The target was a co-chaperone DjlA N-terminal domain-containing protein from Rhodospirillales.

Target sequence: MRQELQEIKVHIYEDGSISESELRLLRGLFAGGFGEEEAALLLDLNNVLSGEGLPEAFADLFVEMLAGYVVVDGAIDAARWEWMRSTMLNDNVIDAIELRLLGEIAARAKFVPDSLARYLK

Starting nanobody, numbered sequentially along the chain: DVQLVESGGGLVQPGGSLRLSCAASGRTFSNYPMGWFRQAPGKEREFVVAIGSDGSTLDAVSLEGRFTISRDNAKNTVYLQINSLRPEDTAVYYCASTDRKSPEALYYLIGKLYWGQGTLVTVSS

A model of the two together, with the target as the first chain:
């Protein structure tokens, strides 16, 4: 993970929450490109801070960016989905923001794989 | 109603080894990270080691690999193996747990952890 993203992650962790200014910074960074490192940053932030009462704007950003990363032209990218699933959905622990993301992926996808469908039943 | 109960502390000689246990109850143990902290007399509580639900570990770099965490999900128990004990390892050792999926939460969110009562380890010549 490039140093710029790592520095923001550590700063947010030390604060114990995500501020409005940190959200604006993240949106600005993501506007310049959103790849695997940026996706990993969002997953890491949620895996540490879920349960802090994360702001709705973070949940919106999380769902918007990760659904767009996984679903390309209505098709789930298998490699991105498998990577994200293994990182996010460990041992059947699913938080509210993650559940919202899974629903959005399913809504955008033309075909929902069994590996996703089992979380939505 | 998360409860953590440490055991296995005691008096040991320098160079010795000790195994601490932490019995957890009140939730599904296997889904969450667990960790160990210690607090020497007159010092702040410090992170020692954590283990994730996937078995991955996060160690304090300064401890030189002398501290090994493991877990037994069937017994809802986490262990701390301490080798090559030194007088500076004298401390109360605390088991900790978190509702978060990442063991990094044990390091960064210390004020939001569930804690045991601690077990005293004394290393004396």

Every structure and binding outcome here came from prediction, and nothing was measured.

## Variant 1: R100S, S102L, A105R

With R100S, S102L and A105R in CDR3, the nanobody was predicted to bind far less strongly than its parent, the starting design. R100 had formed a salt bridge with target E52, S102 a backbone hydrogen bond with target N47, and A105 had only grazed target V48. No reliable binding pose emerged, and no single substitution could be blamed.

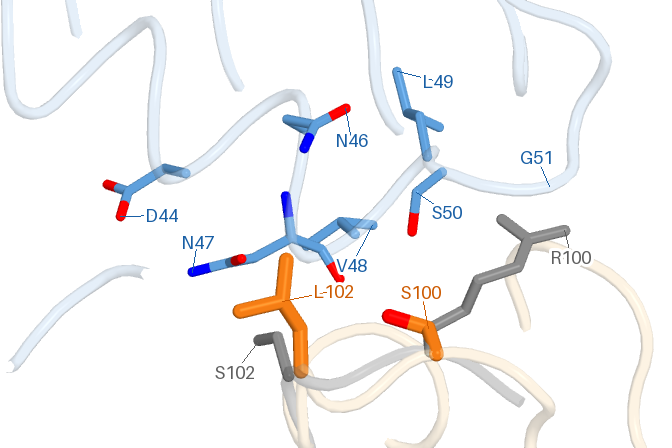
R100S and S102L on the parent's pose near target N47 and V48, with old side chains gray, new ones orange and target residues blue. Throughout, dashed lines are the polar contacts of just the one model drawn; the discussion ignores those that don't recur across predictions.

## Variant 2: N31R, S53R, Y108F

Predicted binding improved after N31R in CDR1, S53R in CDR2 and Y108F in CDR3. Position 31 still rested against target V93, while position 53 traded a hydrogen bond to target N90 for a salt bridge with D91. F108, lacking tyrosine's polar hydroxyl, touched the target's hydrophobic V10 as well as Y13. Either gain might have helped, and this variant became the parent.

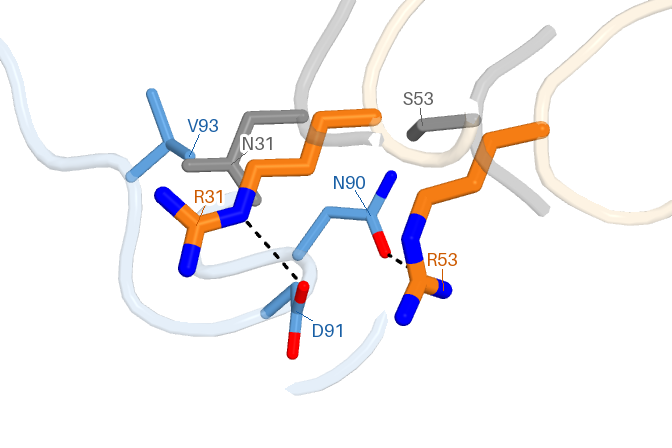
N31R and S53R beside target N90, D91 and V93.

## Variant 3: R100H, K101F, L109Y

R100H, K101F and L109Y in CDR3 gave what was expected to be a much poorer binder. R100 and K101 had paired with target E52 and E98, and L109 had lain against target V48 and L49. The model could no longer place the nanobody with confidence, plausibly because two positive charges facing acidic partners were gone.

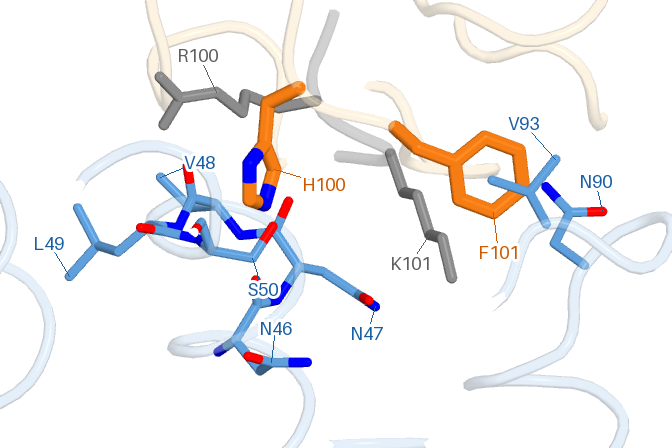
R100H and K101F on the parent's pose near target N47, V48 and V93.

## Variant 4: L113G

The L113G variant seemed, in the prediction, to bind more strongly than the parent. Neither residue at this CDR3 position made lasting contact with the target. Elsewhere, binder R53 and R100 gained hydrogen bonds to the backbone of target T87 and L49, and binder S102 gained one to D44, while R31 and K101 let go of target V93. Glycine's flexibility may have let the loop settle differently. The substitution was carried forward.

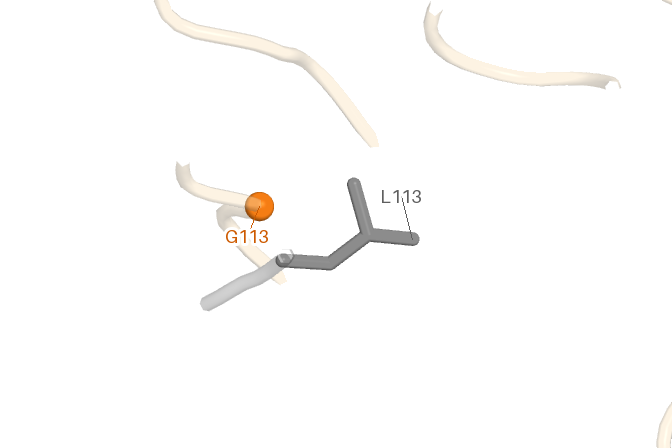
L113G, with no target residue close enough to be drawn.

## Variant 5: R53H, E104R, F108L

Modelled binding deteriorated sharply after R53H, E104R and F108L, and no dependable pose was found. R53 had hydrogen-bonded to target T87 and N90, and F108 had covered target V10, Y13 and E14. E104, also in CDR3, had formed a salt bridge with target K9, which an arginine might repel. Any of the three could have contributed.

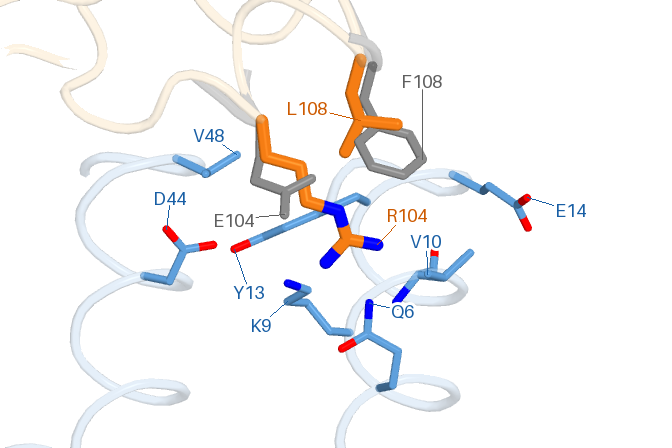
E104R and F108L on the parent's pose near target K9, V10, Y13 and E14.

## Variant 6: R53S

R53S alone made a poorer predicted binder than the parent. Arginine had hydrogen-bonded to target N90 and the backbone of T87, whereas serine only brushed N90. Serine was probably too short to engage this stretch as fully, which supported a role for S53R in the earlier gain.

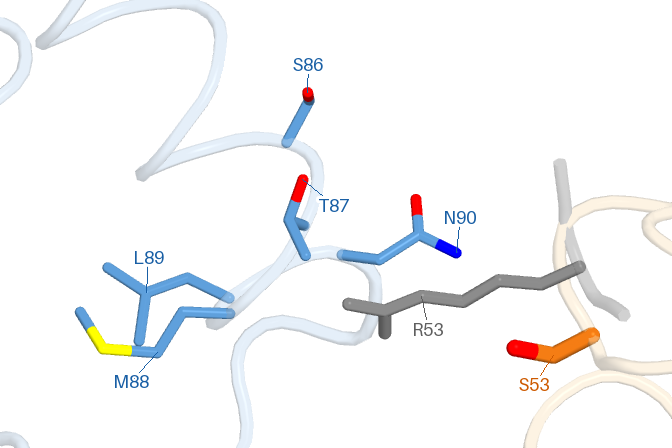
R53S beside target S86 through N90.

## Variant 7: Y32V, E104Y, A105I

The variant carrying Y32V in CDR1, with E104Y and A105I, was predicted to bind far less strongly. Y32 and A105 had only skimmed target N90 and V48, so the clearest thing removed was the charge that paired E104 with target K9. Without a credible pose, that explanation remained tentative.

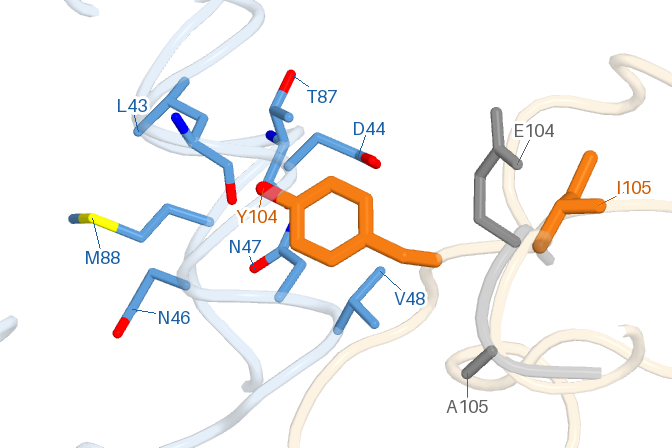
E104Y and A105I on the parent's pose near target D44, N47 and V48.

## Variant 8: Y32F, K101E, A105P

Computed binding fell steeply after Y32F, K101E and A105P. K101 had formed a salt bridge with target E98 and hydrogen bonds with the backbone of N47 and M88. In a shifted pose, E101 hardly reached target N47 and V48, while F32 and P105 made no stable contact. Reversing the charge opposite target E98 was a likely cause, though proline could also have reshaped the loop.

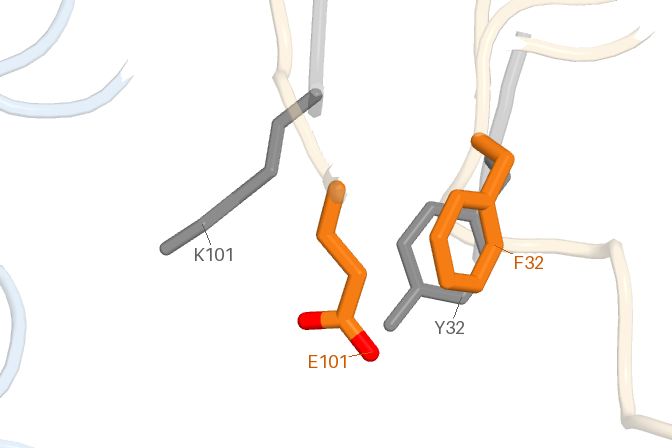
K101E and Y32F, with the old binder laid onto the new pose and no target residue close enough to be drawn.

## Variant 9: F108T

F108T yielded a much poorer binder in the prediction. Phenylalanine had spanned V10, Y13 and E14 on a target helix, but threonine reached only Y13. Binder R53 also lost its hydrogen bond to target T87, and new contacts from binder K101 and E104 did not compensate. The helix surface appeared to need a broad side chain.

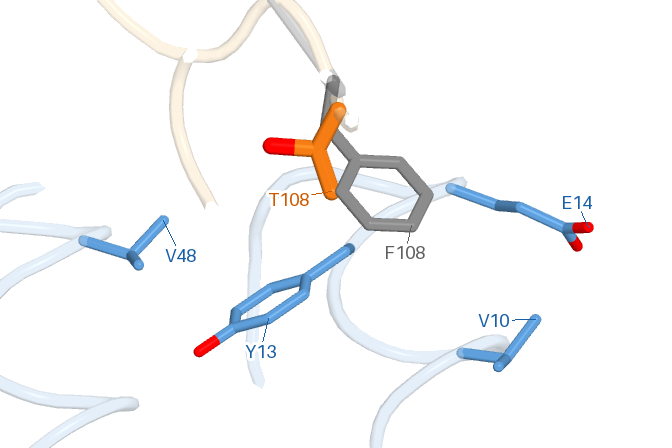
F108T beside target V10, Y13, E14 and V48.

## Variant 10: Y32Q

It seemed from the model that the Y32Q variant bound less strongly than the parent. Tyrosine had only just touched target N90, and glutamine made no persistent contact. Binder R53 again lost its bond to target T87, so the ring may have helped position neighboring residues.

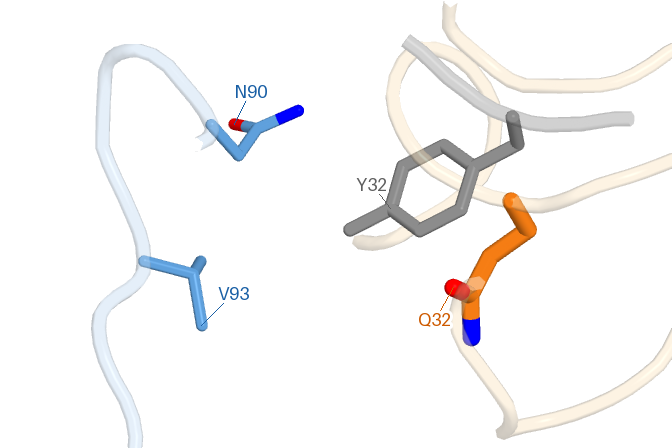
Y32Q near target N90 and V93.

## Variant 11: R100V, S102Y

Predicted binding deteriorated greatly after R100V and S102Y, leaving no trustworthy pose. R100 had paired with target E52 and hydrogen-bonded to the backbone of V48 and L49, which valine's side chain could not do. S102 had hydrogen-bonded to target D44, in a space perhaps too tight for tyrosine. The two effects could not be separated.

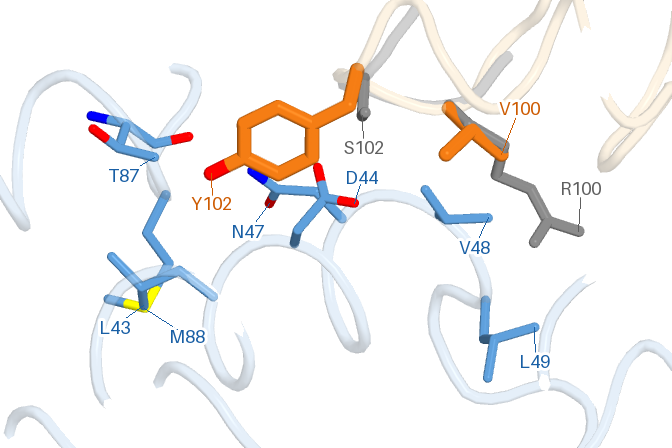
R100V and S102Y on the parent's pose near target D44, N47, V48 and L49.

## Variant 12: R31F, F108W

R31F with F108W gave a better predicted binder. R31 had only glanced off target N90, D91 and N92, whereas F31 lay against N90 and D91. W108 met the same target residues as F108 had, namely V10, Y13 and E14, with a larger ring. Added aromatic surface at either site might have explained the gain, and the pair entered the new parent.

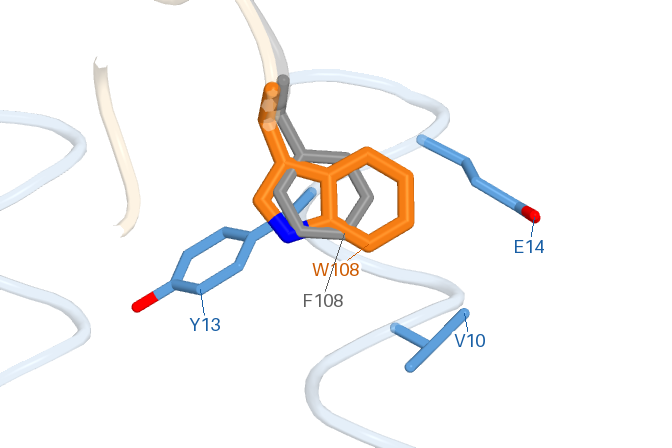
F108W beside target V10, Y13 and E14.

## Variant 13: S102L, E104S, I110L

The variant with S102L, E104S and I110L, all in CDR3, was expected to bind far less strongly. It gave up the side chains that bonded to target D44 and K9, and reshaped the one resting on target Y13 and V48. No convincing pose remained to show which mattered most.

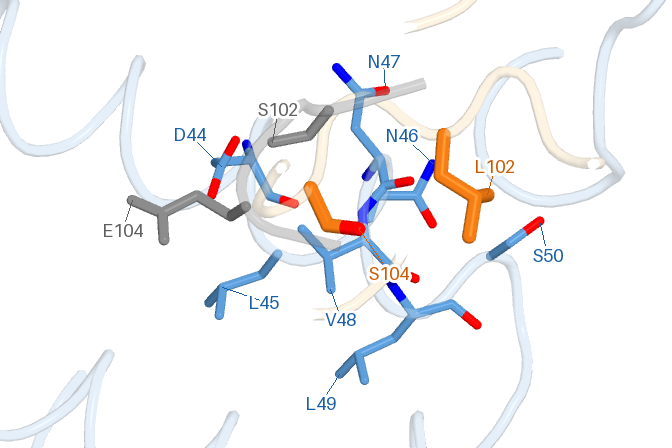
S102L and E104S on the parent's pose near target D44, N47 and V48.

## Variant 14: S102D

Modelled binding weakened after S102D. Serine had hydrogen-bonded to target D44, whereas aspartate brought a second negative charge close to it. Contacts with target N47 and V48 apparently could not make up for the lost bond and the probable repulsion.

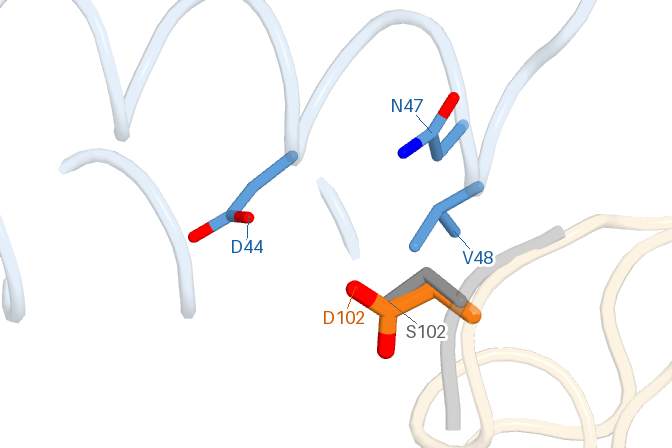
S102D beside target D44, N47 and V48.

## Variant 15: S102D, E104Y

S102D combined with E104Y made a far poorer predicted binder than the parent. D102 again sat near target D44, and Y104 kept the contact with target Y13 but lost the salt bridge to K9. The drop exceeded that for S102D alone, suggesting that the charge on E104 mattered.

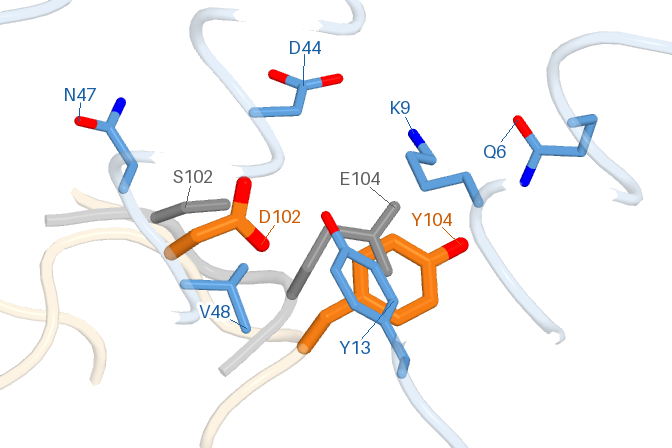
S102D and E104Y beside target K9, Y13, D44 and N47.

## Variant 16: W108Y

The W108Y variant was predicted to bind about as strongly as the parent. Tyrosine kept the contacts with target Y13 and E14 but lost V10. Set beside the threonine result, this suggested that an aromatic ring mattered more than reaching target V10. The parent kept W108.

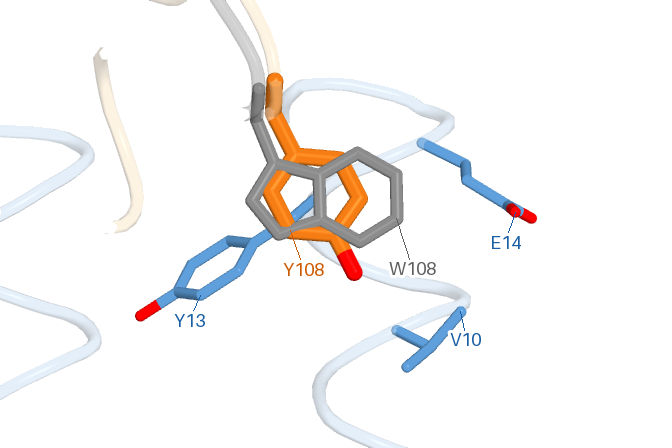
W108Y beside target V10, Y13 and E14.

## Variant 17: R53K

Computed binding remained comparable after R53K. In this parent, arginine hydrogen-bonded to the backbone of target S86 and L89, while lysine only lightly touched S86, T87 and N90. The contacts did not explain the tie, though length and positive charge, both absent in serine, may have counted for more than particular bonds. R53 was retained.

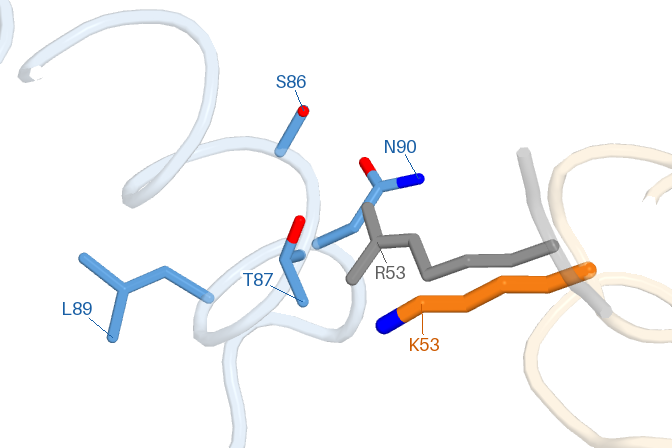
R53K beside target S86, T87, L89 and N90.

## What the predictions favored

The best design was variant 12, carrying N31F, S53R, Y108W and L113G relative to the start. It was predicted to bind far better than the starting nanobody, with moderate confidence in its interface.

Final sequence: DVQLVESGGGLVQPGGSLRLSCAASGRTFSFYPMGWFRQAPGKEREFVVAIGRDGSTLDAVSLEGRFTISRDNAKNTVYLQINSLRPEDTAVYYCASTDRKSPEALYWLIGKGYWGQGTLVTVSS

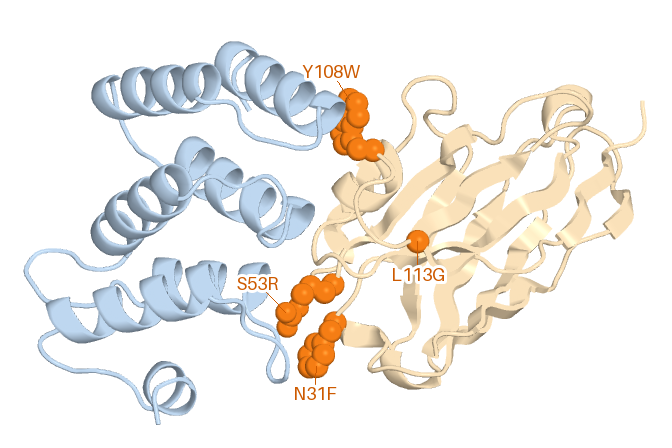
The final complex, with the target pale blue, the binder pale orange and side chains that differ from the start as orange spheres.

The predictions favored a CDR3 whose charges complemented the target: binder R100 opposite E52, K101 opposite E98, and E104 opposite K9, though none was changed alone. Between them, they favored a small, neutral hydrogen-bonding residue, S102, facing target D44.

They also favored an aromatic ring at binder position 108 against target Y13 and E14, with I110 alongside on target Y13 and V48. Near target S86 through D91, the preferred binder had arginine or lysine at 53, tyrosine at 32 and, less certainly, phenylalanine at 31. Glycine at 113 helped without any steady contact of its own.

The changes to avoid, by these predictions, were a negative charge at 102, a small residue at 53 or 108, glutamine at 32, and combinations that removed or reversed the charges at 100, 101 or 104.